# Side-chain swaps in a minibinder against a Rhodobacterales thioredoxin domain-containing protein

The surface covered by this 86-residue minibinder combines a helix bearing aliphatic and acidic side chains with a loop that presents proline and tyrosine before entering a basic helical turn. It belongs to a thioredoxin domain-containing protein from Rhodobacterales, and the sequence shown may be a single domain. All structures and outcomes here are model predictions, untested by experiment.

Target: MHRRKFILSAAALAIAGGAHAAYPAKTFTPAVWRSLRDTDKTVVMNFRATWSLTCQIKADLIADALAENPAYTDLTFLDVDWDTFGPSQMTQRLKVERRSTLLVMKNGDEVARLVNEPYARKVRALLDAALAA

Starting binder: QSSEDALEKLKELFKKFLGKKKYNEKELKSKKFKNKVYKKFSKLFKEFGYSKNQALKIIAFILAQYIKRGKSPDAIDPIFKELFNQ

Here is the predicted structure of the unmutated complex.
Amino acid sequence: MHRRKFILSAAALAIAGGAHAAYPAKTFTPAVWRSLRDTDKTVVMNFRATWSLTCQIKADLIADALAENPAYTDLTFLDVDWDTFGPSQMTQRLKVERRSTLLVMKNGDEVARLVNEPYARKVRALLDAALAA
Amino acid sequence: QSSEDALEKLKELFKKFLGKKKYNEKELKSKKFKNKVYKKFSKLFKEFGYSKNQALKIIAFILAQYIKRGKSPDAIDPIFKELFNQ
Repeated sequence: MHRRKFILSAAALAIAGGAHAAYPAKTFTPAVWRSLRDTDKTVVMNFRATWSLTCQIKADLIADALAENPAYTDLTFLDVDWDTFGPSQMTQRLKVERRSTLLVMKNGDEVARLVNEPYARKVRALLDAALAA
Repeated sequence: QSSEDALEKLKELFKKFLGKKKYNEKELKSKKFKNKVYKKFSKLFKEFGYSKNQALKIIAFILAQYIKRGKSPDAIDPIFKELFNQ
């Protein structure tokens, strides 16, 4: 008679934890993107994969930038899962050819992009271009 | 004076440091060794704008790739290209 109340339920929640919560961001779906596209928000799309070091470093660099300059919170961050959407027609039309790409969009136009290059200076320059848009 | 100058310095220092002797794989994978590398190059990593934690991740990647590529000094250039170029 050992119901083994295994309170294991609490342990099972650990897997659902946020995989890349380095900074506040929306998760890309086609519907979320359509809703943002019709606004005047400046959107920073981060084409990222969880297995990619440079994606990880650039997310950390964005988080550092937000901590140092709260003006960057005026930007809308949108995380695009590379394994799911990298092959998509949307990604092809945007000419995003690899994971670890930051793409800044406003009013249907590309403002700036950063392909790989996980440098603090370049990430901040991209965010500054986004703010100035 | 640019970040590109710091990158080139870091690359050359990695070549020299790893080329000084034949480190075994267990040593190269150790936390102690990663911290040793960080301590030696911390000024350059800070010039690049990396925190200690970010630098340790980069070091771990470089060492893992160095092992994977046969611990050859010639591996450092392509490892840095993979990390930092488009």

Initially, binder helix 4 lies against target L53, I57, D60 and D64. Binder helices 1, 3 and 5 meet target Y119, and the binder's C-terminus runs beside target V115 to E117. Each variant carries swaps in the binder and is compared with the incumbent, the best design so far.

## 1. S3R, F48Y, L83V

Together, S3R, F48Y and L83V are predicted to be strongly deleterious. No reliable complex emerges. In the incumbent, S3 hydrogen-bonds to target R121, F48 rests on target Y119, and L83 grazes target L53 and T54. Arginine may repel R121, although no swap is tested alone.

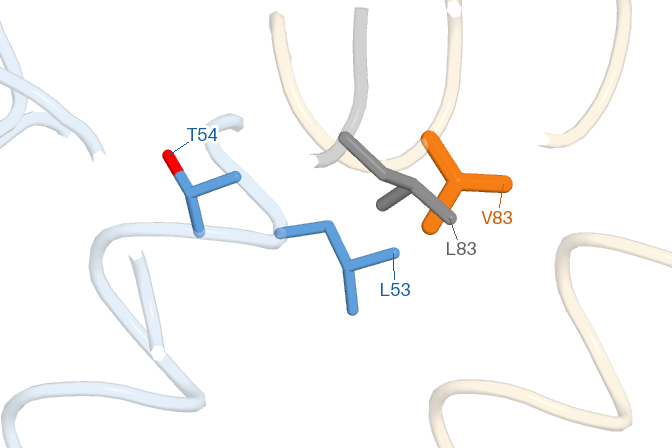
L83V near target L53 and T54, with the old side chain gray, the new one orange and target residues blue. These views use one predicted model apiece and draw its polar contacts as dashes; the text goes by what most predictions agree on, which may be fewer bonds.

## 2. Y50Q, Q86T

With Y50Q and Q86T, predicted binding is greatly reduced. The binder cannot be placed with certainty. Loop residue Y50 normally contacts target L61 and hydrogen-bonds to the target P118 backbone, while terminal Q86 hydrogen-bonds to target E117. The smaller replacements may fall short of these partners.

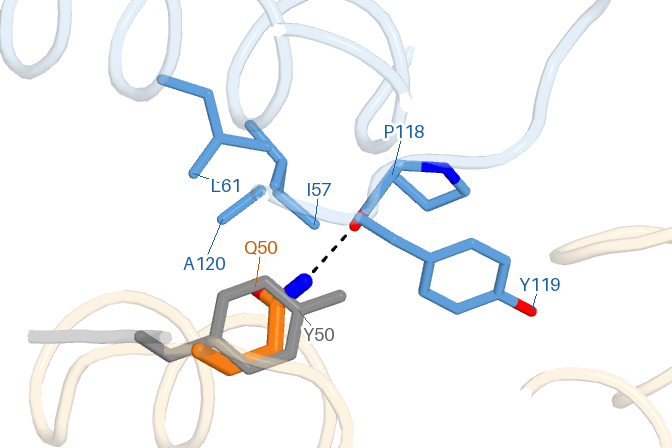
Y50Q with target I57, L61, P118, Y119 and A120.

## 3. F48I, F61H

The variant carrying F48I and F61H is expected to be a much stronger binder. I48 in helix 3 keeps the contact with target Y119, H61 keeps that with target L53, and binder K57 now reaches target Q56. Such similar contacts do not explain the gain or apportion it between the swaps. Both are carried forward.

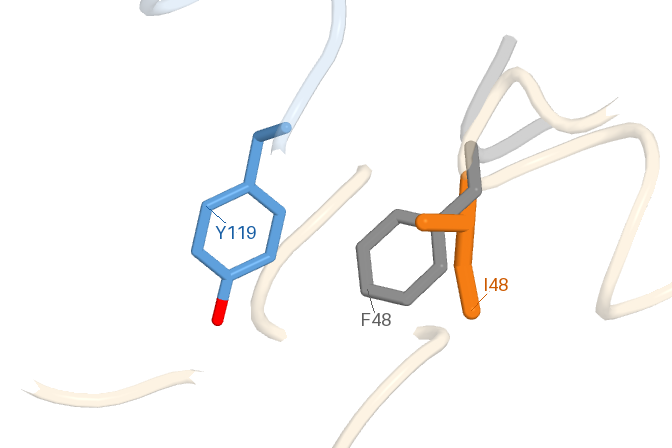
F48I beside target Y119.

## 4. S3Y, Y50D, K57W

Combining S3Y, Y50D and K57W is expected to hurt severely. The model finds no dependable binding mode. S3 is only marginally engaged in the incumbent, but tryptophan cannot reproduce K57's salt bridge with target D60, and aspartate replaces the Y50 ring beside hydrophobic target I57 with a charge.

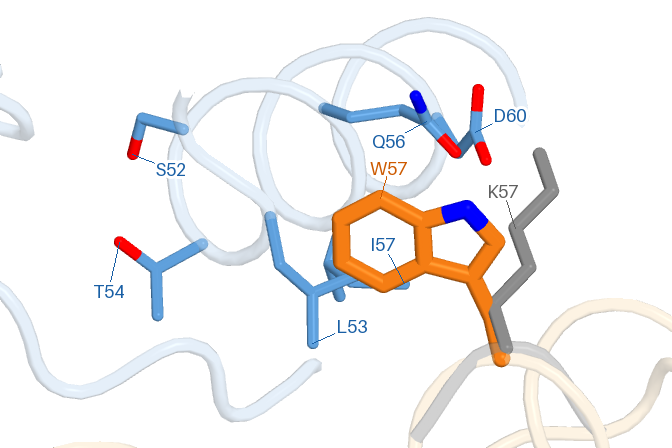
K57W overlaid on the earlier pose, with target L53, Q56, I57 and D60 among the residues drawn.

## 5. S3D, K26E, N85G

The set S3D, K26E and N85G is predicted to be beneficial. Where serine only brushed the target, D3 lies against Y119 and forms a salt bridge with R121. Binder E47 gains a backbone hydrogen bond to that same arginine. G85 preserves the backbone bond to target N116, and position 26 has no persistent target contact before or after. Charge pairing plausibly contributes, though it is not isolated. This variant becomes the incumbent.

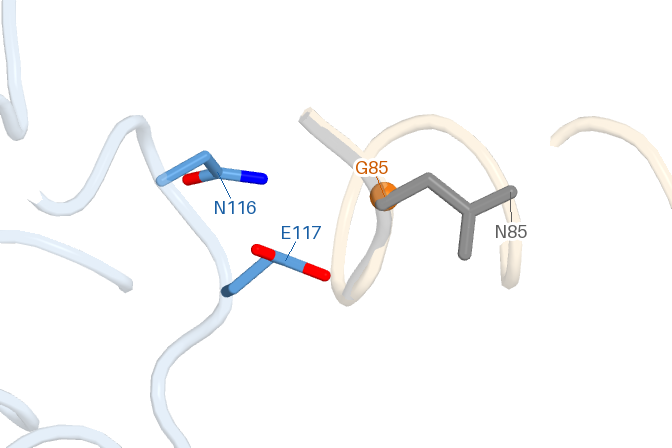
N85G beside target N116 and E117.

## 6. I58L, Q86V

Predicted binding falls sharply with I58L and Q86V. L58 loosens helix 4's contact with target I57, from which binder Q54 and K57 also withdraw. Valine cannot supply Q86's side-chain hydrogen bond to target E117 and merely skims target Y119. Binder I48 loses that tyrosine too.

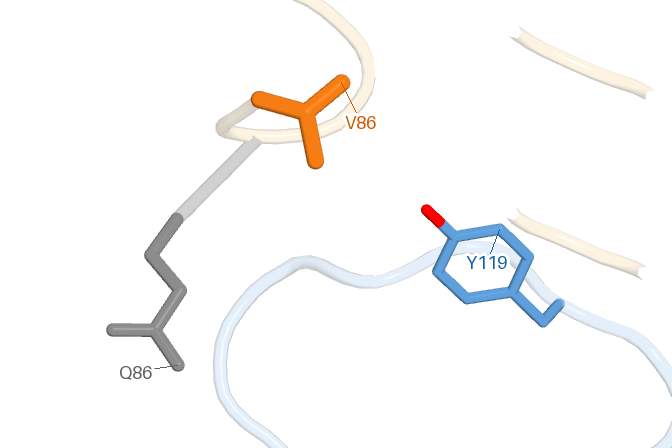
Q86V near target Y119, with the old binder superposed on the new pose.

## 7. Q54M, G85N

Q54M with the reversion G85N is expected to give a much weaker binder. Methionine adds contact with target L61 but forfeits the hydrogen bond to target D64. N85 hardly reaches target N116, and binder E82, Q86 and I48 lose contacts, although F84 gains a backbone bond to target Y119. Extra hydrophobic contact apparently does not compensate.

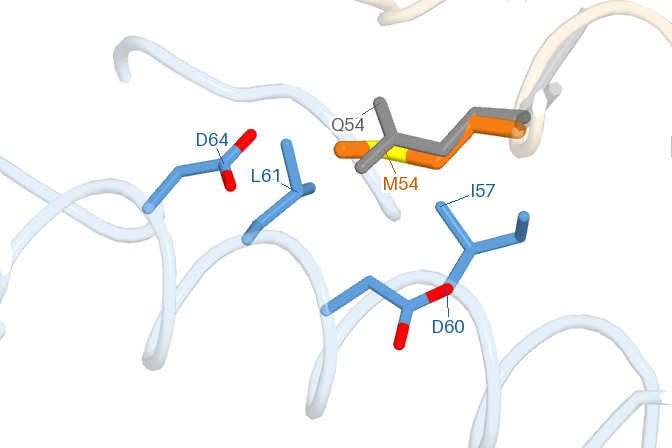
Q54M with target I57, D60, L61 and D64.

## 8. D3N, E47M

The pair D3N and E47M is predicted to be highly deleterious. Neutral N3 loses the salt bridge with target R121, M47 loses the backbone bond to it, and binder I48 leaves target Y119. Removing both acids probably reduces attraction to this basic patch.

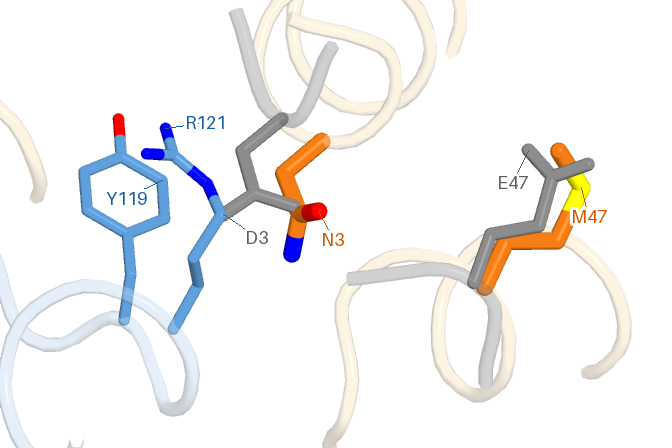
D3N and E47M near target Y119 and R121.

## 9. D3Y, I48Q, Q54Y

Introducing D3Y, I48Q and Q54Y is expected to hurt badly. The resulting complex is too uncertain to interpret. The swaps remove target R121's acidic partner, put a polar group where isoleucine meets target Y119, and add bulk near target D60 and D64. Any could contribute.

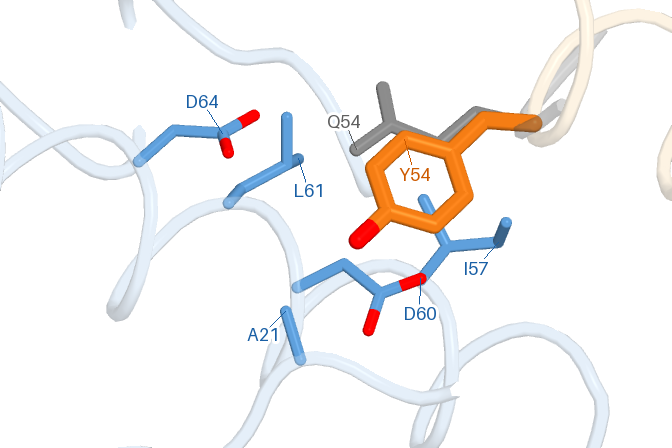
Q54Y placed on the earlier pose, with target A21, I57, D60, L61 and D64.

## 10. H61R, L83F

For H61R plus L83F, predicted binding is markedly reduced. R61 leaves target L53 for a hydrogen bond to Q56 and a salt bridge with D60. F83 extends to target I57, and its backbone bond moves from target N116 to T54. The binder shifts, making some new contacts but pulling D3 and L7 off target Y119. Attractive local pairings may come at the expense of the overall fit.

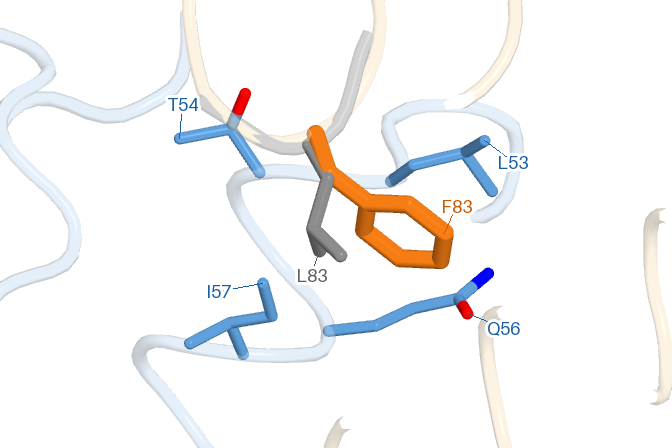
L83F with target L53, T54, Q56 and I57, the old binder aligned to the new pose.

## 11. D3A, I48L, L83I

A variant with D3A, I48L and L83I is expected to be a weaker binder. L48 still meets target Y119 and I83 still meets target L53, though the backbone bond at 83 switches from target N116 to T54. Target R121 loses its bonds to binder positions 3 and 47, which a new salt bridge between binder E82 and target R99 seemingly fails to offset.

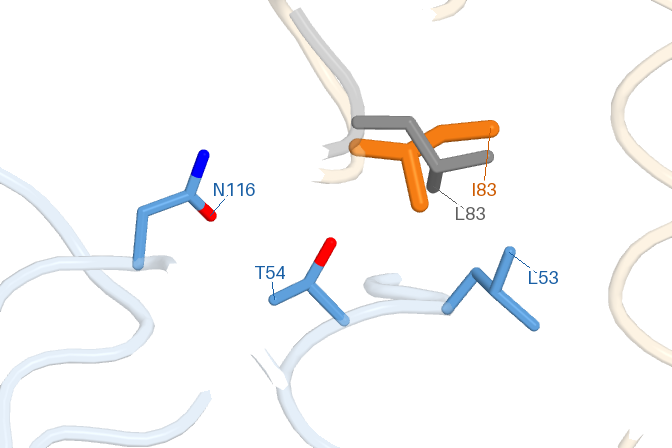
L83I with target L53, T54 and N116.

## 12. E47R, Q54E, E82K

Jointly, E47R, Q54E and E82K are predicted to be deleterious. E54 loses the hydrogen bond to target D64 and sits close to both D60 and D64, where repulsion is likely. R47 loses the bond to target R121, and binder I48 leaves target Y119. K82 retains its backbone bond to target N116 despite the charge reversal.

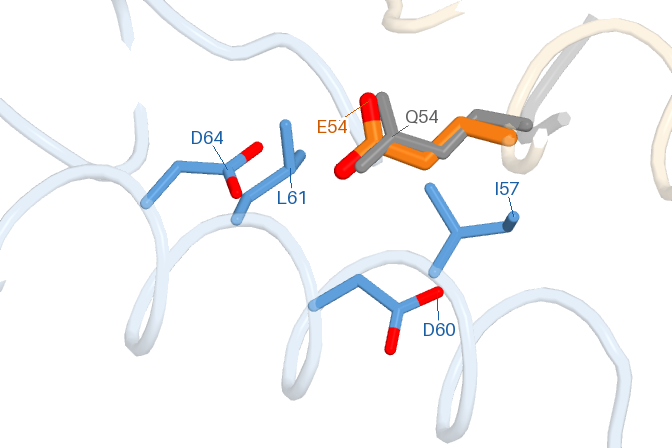
Q54E with target I57, D60, L61 and D64.

## 13. I48Y, F84M

I48Y and F84M together are expected to hurt substantially. Y48 gives up target Y119 for a faint contact with A120. Flexible M84 only skirts the target loop where phenylalanine rested on P118 and Y119, and binder Q54 and K57 lose target I57. Shape seems to matter here as well as hydrophobicity.

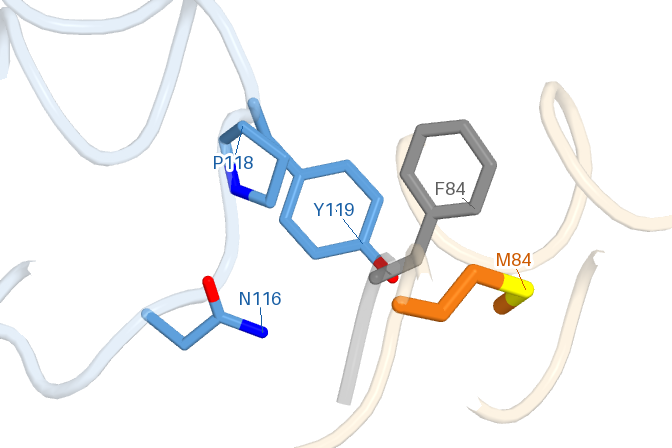
F84M with target N116, P118 and Y119.

## 14. E4R, Y50K

After E4R and Y50K, predicted binding is drastically reduced. No credible docking is obtained. Arginine replaces the acid that pairs with target K122 in the incumbent, and lysine removes the ring lying against target I57. Both add positive charge near a basic region, which may be unfavorable.

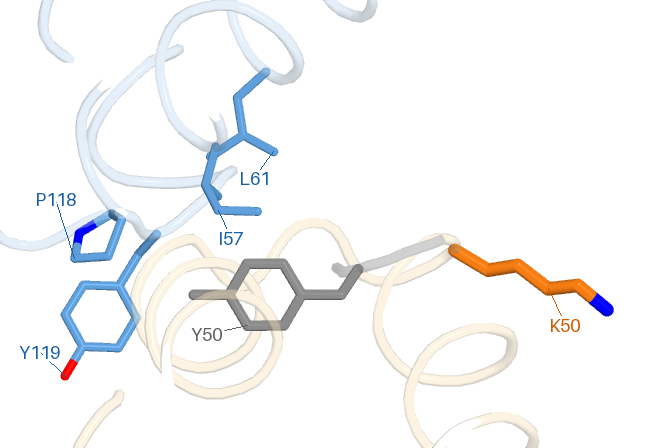
Y50K superposed on the earlier pose, with target I57, L61, P118 and Y119.

## 15. I48M, Q86F

The swaps I48M and Q86F are predicted to be strongly deleterious. M48 stays on target Y119, but F86 abandons target E117. Binder E82 and L83 lose their backbone bonds to target N116, and binder K57 leaves target I57. The pattern suggests that a polar terminal residue helps hold the neighboring backbone in place.

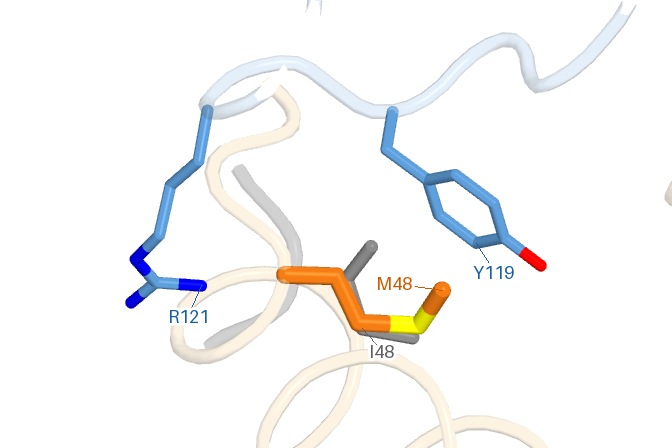
I48M with target Y119 and R121.

## 16. I58P, E82D

With I58P and E82D, the design is expected to be a far weaker binder. Its position on the target is unresolved. Proline probably distorts helix 4 where I58 meets target I57. E82 bonds to target N116 through the backbone, so shortening its side chain seems the less likely cause.

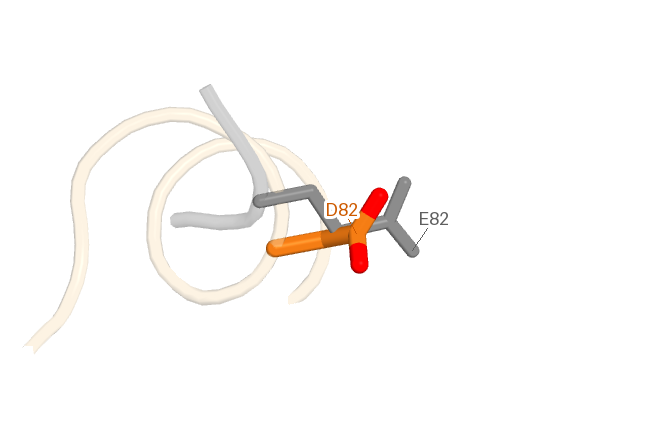
E82D mapped onto the earlier pose, with no target residue near enough to draw.

## 17. D3W, Q54T, E82R

The combination of D3W, Q54T and E82R is expected to hurt. W3 lies on target P118 and Y119 but gives up the R121 salt bridge. The shorter binder T54 hydrogen-bonds to target D60 instead of D64, and binder R82 loses target N116. The binder moves, gaining contacts through F84 and G85 while losing others through L7, E47 and K57.

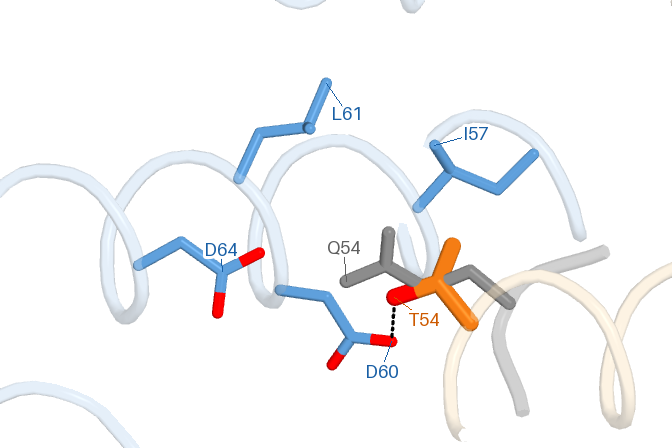
Q54T with target I57, D60, L61 and D64.

## What the target wants from a binder

Variant 5 is the best design overall. It carries S3D, K26E, F48I, F61H and N85G, has a confidently modelled interface, and is expected to be a much stronger binder than the starting design.

Final binder: QSDEDALEKLKELFKKFLGKKKYNEEELKSKKFKNKVYKKFSKLFKEIGYSKNQALKIIAHILAQYIKRGKSPDAIDPIFKELFGQ

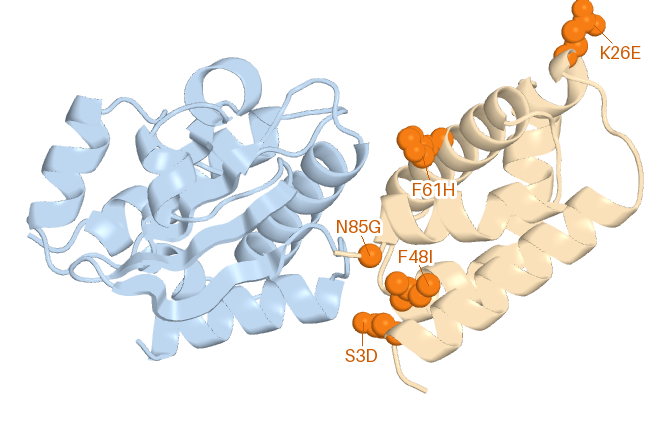
The final complex, with the target pale blue, the binder pale orange and side chains that differ from the start as orange spheres.

Because swaps always come in groups, individual preferences are inferences. The predictions favor acids at binder positions 3 and 4, facing target R121 and K122, with E47 nearby. They favor hydrophobic cover for target Y119 from binder L7, I48 and F84, and tyrosine at position 50 to link target I57 with the P118 backbone.

Along the target's acidic helix, the favored partners are a neutral hydrogen-bonding Q54 for D64, a basic K57 for D60, I58 against I57, and H61 and L83 against L53. At the C-terminus, binder E82, L83 and G85 make backbone bonds to target N116, while polar Q86 engages target E117.

The predictions disfavor like charges facing either charged patch, loss of the rings at binder positions 50 and 84, tyrosine or glutamine at 48, a hydrophobic residue at 86, and proline within helix 4. A new contact offers little expected benefit when it displaces these existing ones.